The target is an isochorismatase family protein from an Acidobacteriota bacterium. Its binding site spans helices and loops and exposes aromatic and aliphatic side chains among polar ones. The binder is a nanobody of 117 residues, numbered sequentially along the chain rather than by an antibody scheme.

Target: MKHPSILNPRRAALAVIDMQEAFRPMIEGFADYAQRIAVLVQACRTLNVPILVTEQYPKGLGHTVAEIAAHLPEDLTPLEKLTFSACGVQEFDTQLRERHAEQVIVCGIEAHICVSQTVHDLLRLGYQVQLASDAIAARLPQNRDVALQKMTSHGAVMSSVEMAVFELCGAAGTDEFKQIQRLVKELR

Starting nanobody: QVQLQESGGGLVQAGGSLRLSCKASGILSSSYLLTWYRQAPGKERELVALILYGGLTVTVDSVKGRFTISRDNVQNTVYLEMNNLKPEDTAVYYCNAIDLDTAEEYWGQGTQVTVSS

Computed backbone of the complex, before any changes:
């Protein structure tokens, strides 16, 4: 039996928050964040971990960037929201409950706005939240740092893409492990 | 509650300029997504430009480089600066505000813009 803070692929879900084209020019290093999220998405698919994607007002702000969207299941429909928190969309919580999620890995933008408010709602609802901190961004680095501190002080578990992926994988010597190793080599 | 009132429309010759204003009766906090829409005769209402927290603006391709959205938080006013107007810009222009804390949406009554050739 592993410690409760170790990710379990049967009880985990991934939430990708608002990685949309309109935000690309305002976030330094956006392409690197998108690439790390693409790795996390691909790892979750390999390990059968459910993926949820949100889009803030996509009619005006565009859709999830191609670097990520290319790796999503074809039948996945991003959840459109008009609220900061993803939990403002009832279907977000409904999908987590239907998939029996207890651990939610969170990545995306912006750390101190939609990400932070989503994380705090998830914590209030009783989920364990894992922060893929190298895949959580903000326009200003100070806001990212403050947001991570606030979320962890209220019970979110600090993590990283590589840490999350290897915890979900759990074992070496499988075909899944070999695929995971190839994906992790893409991280910089 | 927020009430929105547009002004600044009118008749203008092609190539001309207009500035639309949208005055809010309440405070337009940074939590509001502010959008200008337009509806030409016989067509669906379409998004023209938006402004989000942090000063992010988006304009649709058909007006990019010609229209600029801005906001004045002291005056609680949203502007649409329209330059190099074309007859196809003829429409009723609507101001829209969405409170991103509550998802509540508010519309103005609209202001007519007519661009003569």
């Amino acid at each position: 039996m592993k410690h409760p803070s170790i990710l379990n692929p049967r009880r985990a879900a991934l939430a990708v928050i608002d990685m949309q084209e309109a935000f690309r020019p305002m976030i330094e290093g956006f392409a690197d964040y998108a690439q790390r999220i693409a790795v996390l998405v691909q790892a979750c698919r390999t390990l059968n971990v459910p993926i949820l994607v949100t889009e803030q007002y996509p009619k005006g702000l565009g859709h999830t960037v191609a670097e990520i969207a290319a790796h999503l299941p074809e039948d996945l429909t991003p959840l459109e929201k008009l609220t900061f928190s993803a939990c403002g969309v009832q279907e977000f919580d409904t999908q987590l409950r239907e998939r029996h999620a207890e651990q939610v890995i969170v990545c995306g933008i912006e750390a101190h706005i939609c990400v932070s408010q989503t994380v705090h709602d998830l914590l209030r609802l009783g989920y364990q939240v894992q922060l893929a901190s190298d895949a959580i961004a903000a326009r200003l680095p100070q806001n990212r740092d403050v947001a991570l501190q606030k979320m962890t002080s209220h019970g979110a578990v600090m993590s990283s893409v590589e840490m999350a992926v290897f915890e979900l994988c759990g074992a070496a010597g499988t075909d899944e492990f070999k695929q995971i190793q190839r994906l992790v080599k893409e991280l910089r | 509650q927020v009430q929105l009132q547009e002004s600044g429309g009118g008749l203008v010759q092609a190539g001309g300029s207009l500035r639309l204003s949208c005055k809010a009766s309440g405070i337009l906090s940074s939590s509001y997504l502010l959008t200008w829409y337009r509806q030409a005769p016989g067509k669906e209402r379409e998004l023209v430009a938006l402004i989000l927290y942090g000063g992010l603006t988006v304009t649709v391709d058909s007006v990019k480089g010609r229209f600029t959205i801005s906001r004045d938080n002291v005056q609680n006013t949203v502007y649409l600066e329209m330059n190099n107007l074309k007859p196809e810009d003829t429409a009723v222009y609507y101001c829209n505000a969405i409170d991103l804390d509550t998802a509540e949406e508010y519309w103005g009554q609209g202001t007519q813009v007519t661009v003569s050739s």

All structures here are computer models, and every effect on binding is predicted from them, not measured. Each round mutates the template, the best design so far, and is compared with it.

## Round 1

Problem: Nanobody L33, in CDR1, rests against target Y57, while L52, in CDR2, touches target F23 and L61. Is L33R+L52M likely to strengthen binding?

Solution: No, it probably weakens it greatly. The complex cannot be modelled confidently, so the new contacts are unknown. Placing a charge in a hydrophobic contact may be costly, but neither mutation can be blamed alone.

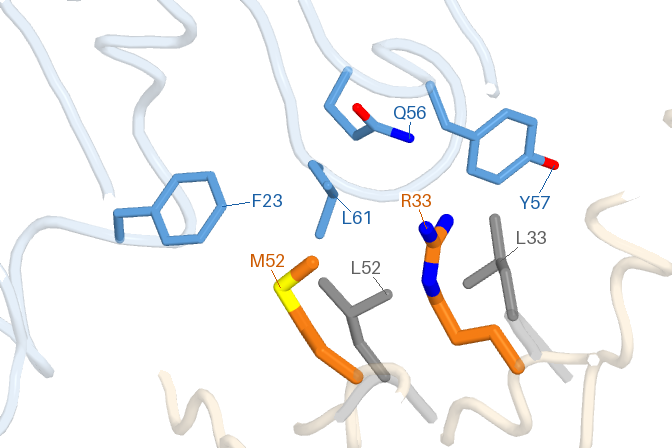
L33R+L52M near target F23, Y57 and L61, with old side chains gray, new ones orange and target residues blue. These views use one predicted model apiece and draw its polar contacts as dashes; a bond that most other predictions lack is treated as absent in the text.

## Round 2

Problem: CDR2 residue L56 lies against target F23 and M26. Does L56G leave predicted binding better or worse?

Solution: Far worse, with no reliable binding pose. Glycine removes the side chain that covers this hydrophobic patch and may also loosen the loop.

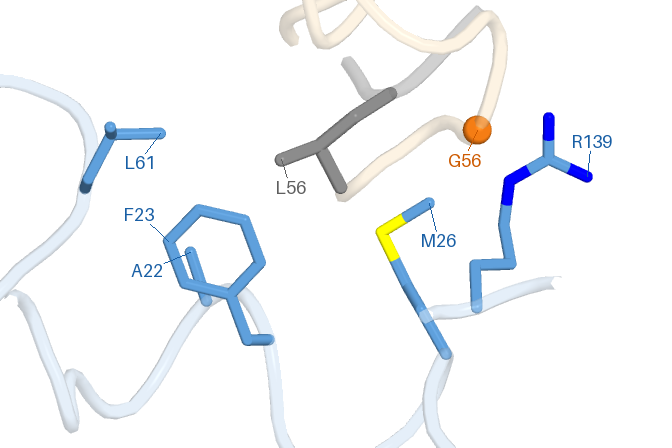
L56G beside target A22, F23 and M26.

## Round 3

Problem: Nanobody L33 contacts the ring of target Y57. Does the model favor or disfavor L33F?

Solution: It disfavors the mutation and leaves the pose uncertain. Phenylalanine is still hydrophobic, so its larger, rigid shape may be the difficulty.

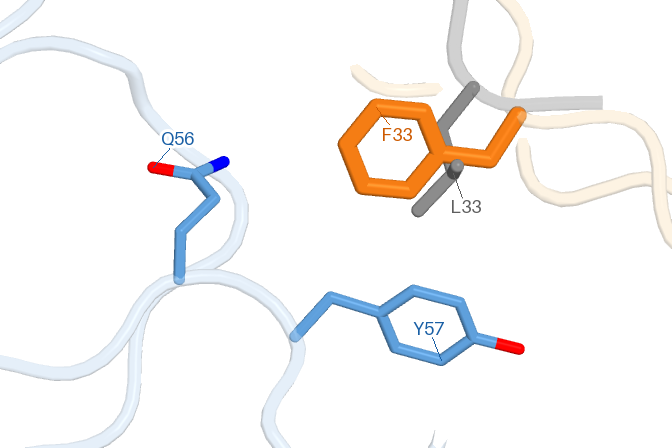
L33F beside target Q56 and Y57.

## Round 4

Problem: A103, in CDR3, only grazes target L82 and T83. Evaluate the effect of A103T on predicted affinity.

Solution: Predicted affinity decreases, and no dependable pose emerges. A branched side chain might crowd this edge or disturb CDR3, though such light contacts explain little.

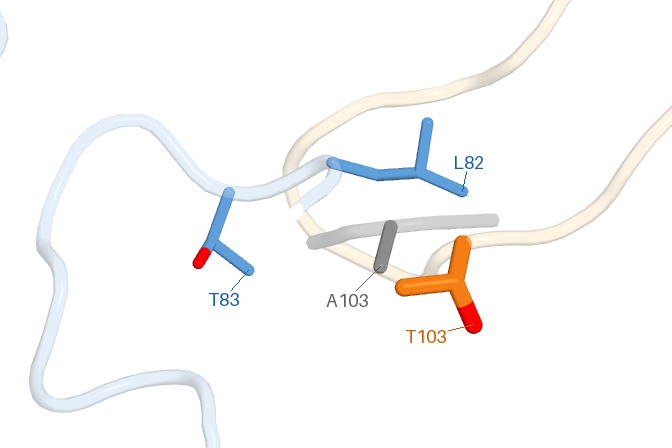
A103T beside target L82 and T83.

## Round 5

Problem: CDR3 residue D99 just brushes target L82. Is a gain, a loss or no change in binding expected from D99Y?

Solution: A predicted gain, and D99Y enters the template. The tyrosine also hardly meets L82, but nanobody A103 now settles against that residue, while D101 eases away from target F84. The benefit may be indirect, through the shape of CDR3 or the removal of a charge.

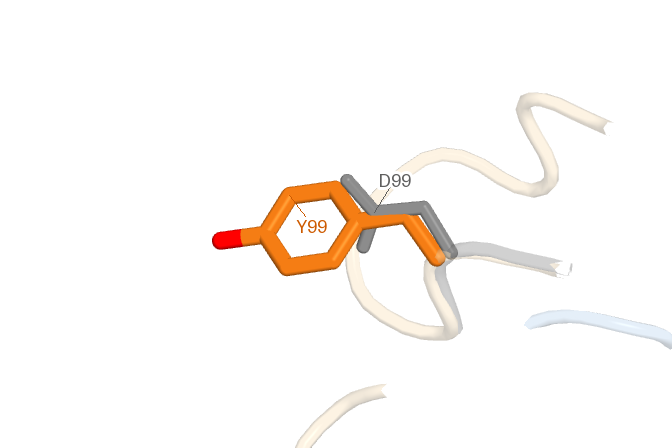
D99Y, with no target residue close enough to be drawn.

## Round 6

Problem: Nanobody L56 covers target F23 and M26, and D101, in CDR3, skims target T83 and F84. Is L56M+D101Y likely to strengthen binding?

Solution: No, it probably weakens it. M56 keeps the old contacts and reaches target A22, and Y101 lies against F84. The added contacts do not explain the loss, and this round cannot separate the two mutations.

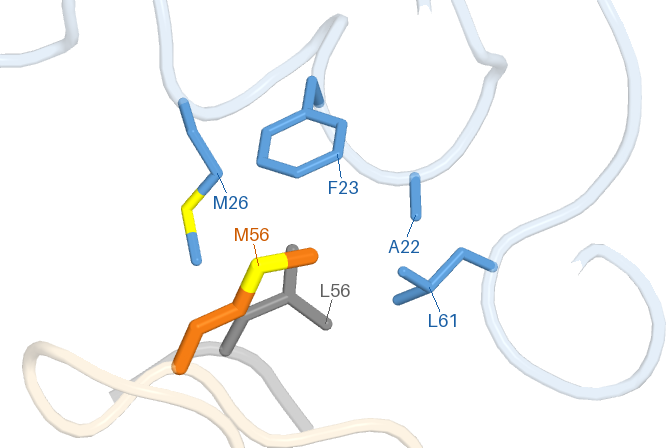
L56M beside target A22, F23 and M26.

## Round 7

Problem: CDR3 residue L100 touches target L82 and F84 and forms a backbone-to-backbone hydrogen bond with F84. Does L100H leave predicted binding better or worse?

Solution: Far worse. H100 still meets F84 but loses the hydrogen bond and the L82 contact. Nanobody S31 also leaves F84, and L52 leaves target F23. A polar ring seems to sit poorly here and shift neighboring loops.

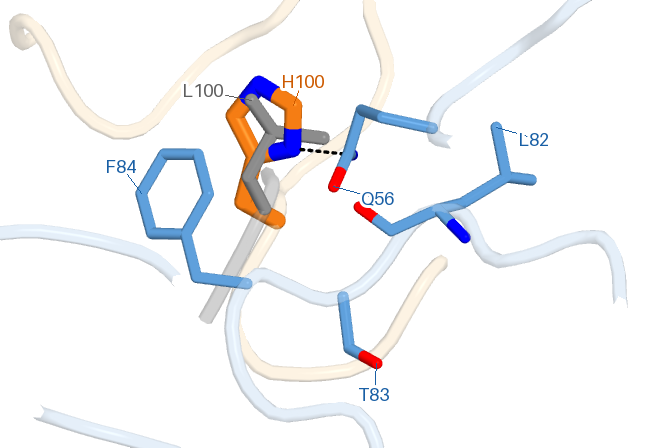
L100H beside target Q56, L82, T83 and F84.

## Round 8

Problem: Nanobody L100 holds target L82 and F84, while D101 only grazes T83 and F84. Does the model favor or disfavor L100H+D101Y?

Solution: It disfavors the pair, though less than L100H alone. H100 keeps the F84 contact and backbone bond, and hydrogen-bonds to target Q56 and the L82 backbone. Y101 lies against F84 and hydrogen-bonds to target Q117. Nanobody Y53 bonds to target E110, but S31 again leaves F84. Y101 appears to soften the penalty, yet the new polar bonds may not repay the cost of shedding water.

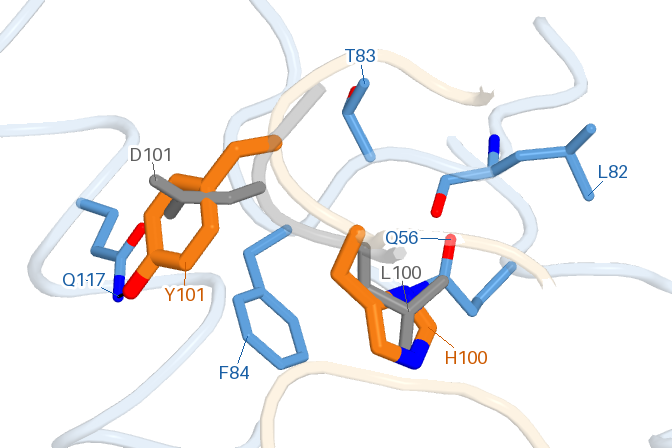
L100H+D101Y beside target Q56, L82, F84 and Q117.

## Round 9

Problem: Nanobody L52 sits against target F23 and L61. Evaluate the effect of L52I on predicted affinity.

Solution: Predicted affinity increases, and L52I is carried forward. I52 keeps L61 but gives up F23. Its neighbor Y53 now reaches target F23 and C114, and D101 returns to F84. Branching nearer the backbone may preserve hydrophobic contact while letting Y53 seat better.

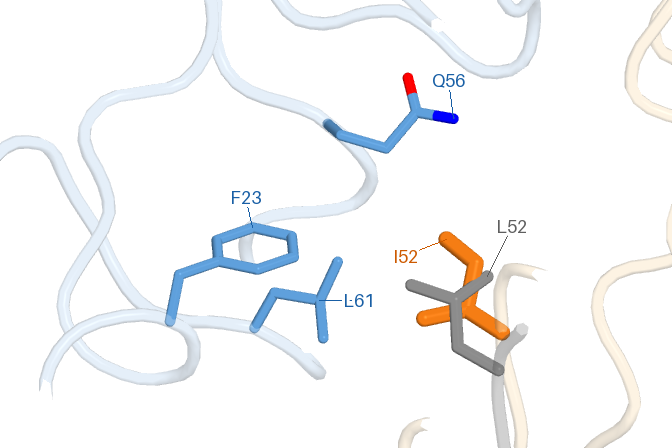
L52I beside target F23, Q56 and L61.

## Round 10

Problem: Nanobody L56 still rests on target F23 and M26. Is a gain, a loss or no change in binding expected from L56M alone?

Solution: A predicted loss, although M56 adds target A22 and framework residue Y37 gains a hydrogen bond to target K59. The contacts offer no explanation; perhaps flexible methionine costs more to hold in place than leucine.

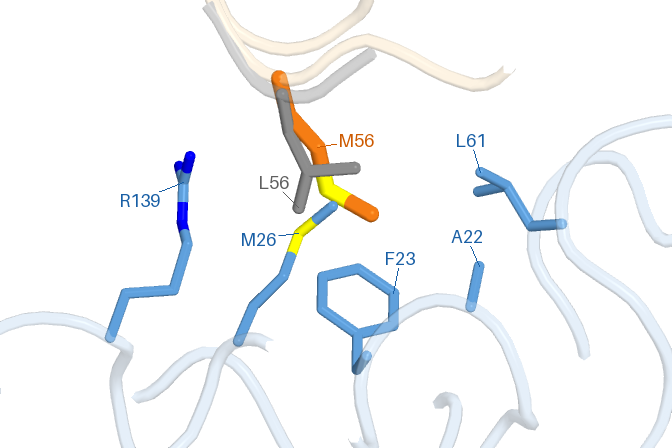
L56M beside target A22, F23 and M26.

## Round 11

Problem: In the present template, nanobody L100 touches target F84 and bonds to its backbone. Is L100H likely to strengthen binding here?

Solution: No, it probably weakens it. H100 stays against F84, but its hydrogen bond goes to the target L82 backbone instead. Framework L47 gains target K59 and G60, while nanobody S31, I52 and L56 lose F84, L61 and F23, respectively. Histidine again seems to unsettle the wider interface.

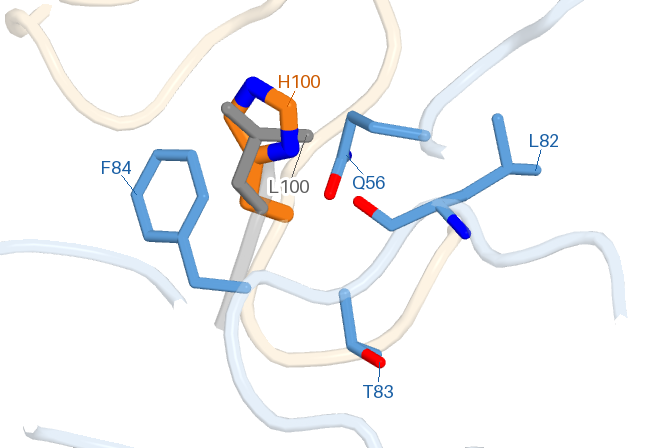
L100H beside target Q56, L82, T83 and F84.

## Round 12

Problem: CDR1 residue S31 touches target F84, and nanobody I52 touches target L61. Does S31G+I52L leave predicted binding better or worse?

Solution: Far worse. G31 scarcely reaches F84, while L52 retains L61. Nanobody Y37 gains target K59, but Y53 loses C114 and D101 loses F84. Undoing L52I probably contributes, and thinner coverage of F84 may add to the cost, although S31G is not tested alone.

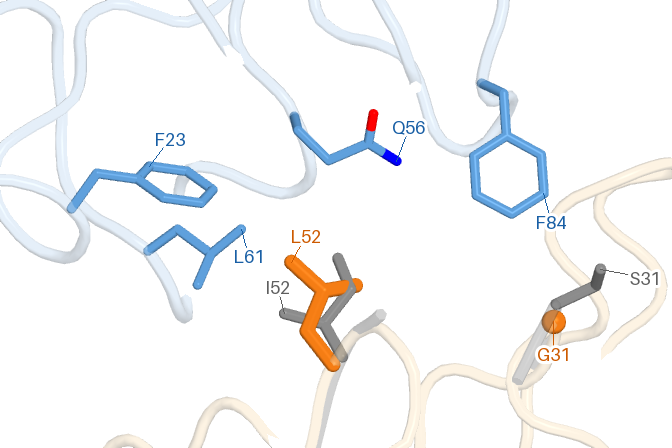
S31G+I52L beside target F23, L61 and F84.

## Round 13

Problem: G55, in CDR2, has no lasting target contact, and nanobody D101 lies against target F84. Does the model favor or disfavor G55D+D101Y?

Solution: It favors the pair, and both join the template. D55 forms a salt bridge with target R139, and Y101 keeps the F84 contact. Charge pairing and a ring beside a ring are both plausible benefits, but their shares are unknown.

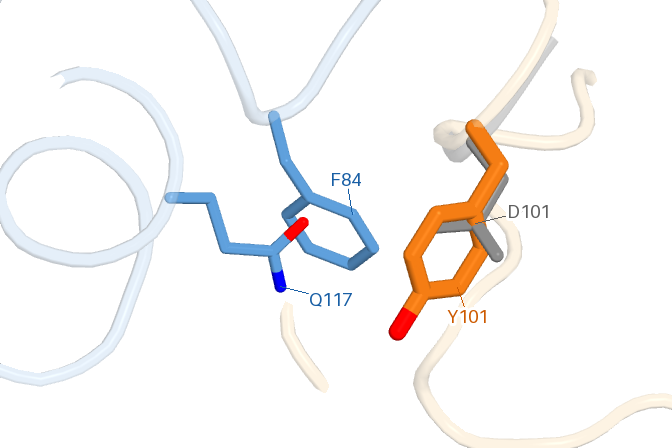
D101Y beside target F84 and Q117.

## Round 14

Problem: CDR2 residue Y53 touches target F23, F84, I113 and C114 and hydrogen-bonds to Q56. Nanobody L56 now lies against target F23 and R139. Evaluate the effect of Y53S+L56V on predicted affinity.

Solution: Predicted affinity falls sharply, and the nanobody cannot be placed with confidence. Both side chains shrink, probably leaving hydrophobic surface uncovered. Y53 has more contacts to lose, but neither mutation is isolated.

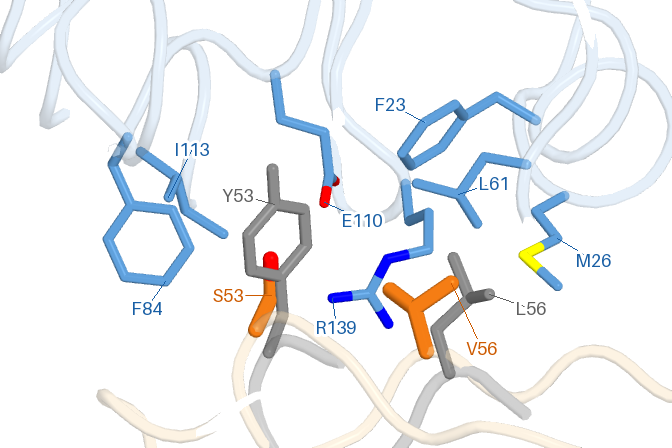
Y53S+L56V among target F23, F84, I113 and R139.

## Round 15

Problem: Nanobody L56 meets target F23 and R139, and L100 holds target F84 through contact and a backbone bond. Is a gain, a loss or no change in binding expected from L56M+L100H?

Solution: A predicted loss. M56 adds target A22 and M26. H100 still touches F84 but trades that backbone bond for hydrogen bonds to target Q56 and the L82 backbone. Nanobody Y101 bonds to Q117, while S31 loses F84 and Y53 loses its Q56 bond. Each mutation has fared poorly alone, so both may contribute.

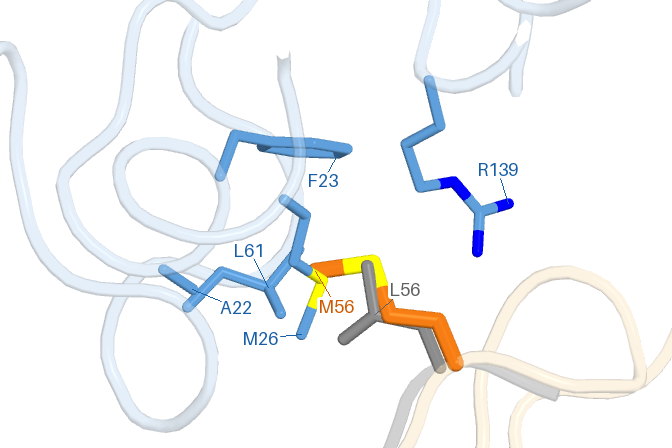
L56M beside target A22, F23, M26 and R139.

## Round 16

Problem: Nanobody Y101 lies against target F84. Is Y101L likely to strengthen binding?

Solution: No, it probably weakens it. L101 still touches F84, so the contact alone does not explain the difference. A flat aromatic ring may match F84 better than leucine does.

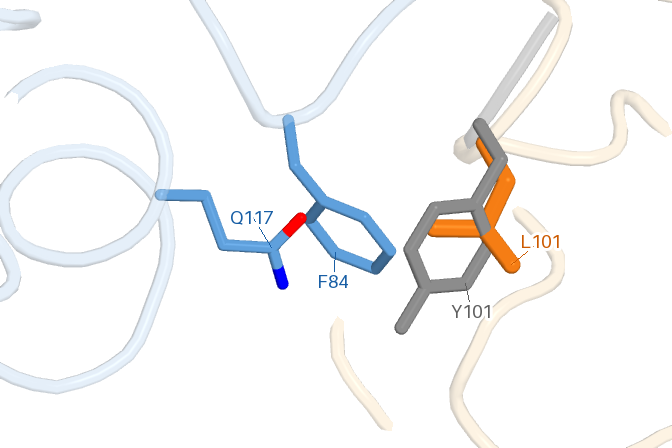
Y101L beside target F84 and Q117.

## What the predictions favor

The best design comes from round 13 and carries L52I+G55D+D99Y+D101Y. Its interface is modelled confidently, and its predicted binding is far better than that of the starting nanobody.

Final nanobody: QVQLQESGGGLVQAGGSLRLSCKASGILSSSYLLTWYRQAPGKERELVALIIYGDLTVTVDSVKGRFTISRDNVQNTVYLEMNNLKPEDTAVYYCNAIYLYTAEEYWGQGTQVTVSS

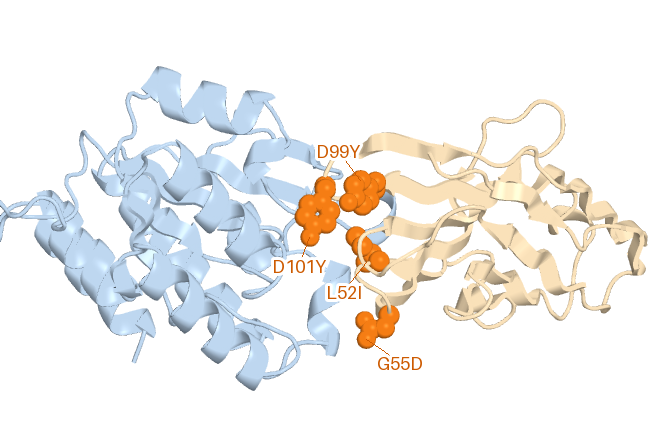
The final complex, with the target pale blue, the nanobody pale orange and side chains that differ from the start as orange spheres.

The predictions favor covering target F84 with nanobody S31, Y53, L100 and Y101, keeping leucine's backbone bond at 100 and an aromatic ring at 101. Nanobody I98 and a small alanine at 103 cover target L82, and tyrosine at 99 seems to help indirectly.

In CDR2, they favor isoleucine at 52 against target L61, tyrosine at 53 reaching F23, I113, C114 and Q56, and leucine at 56 against F23. Aspartate at 55 complements target R139, though it is tested only together with Y101. Target Y57 is held by nanobody L33 and L50 and a hydrogen bond from Y37.

The models argue against histidine at 100, glycine or methionine at 56, phenylalanine at 33, threonine at 103 and shrinking 53 and 56 together. Well-fitted hydrophobic side chains appear to matter more here than simply adding contacts or hydrogen bonds.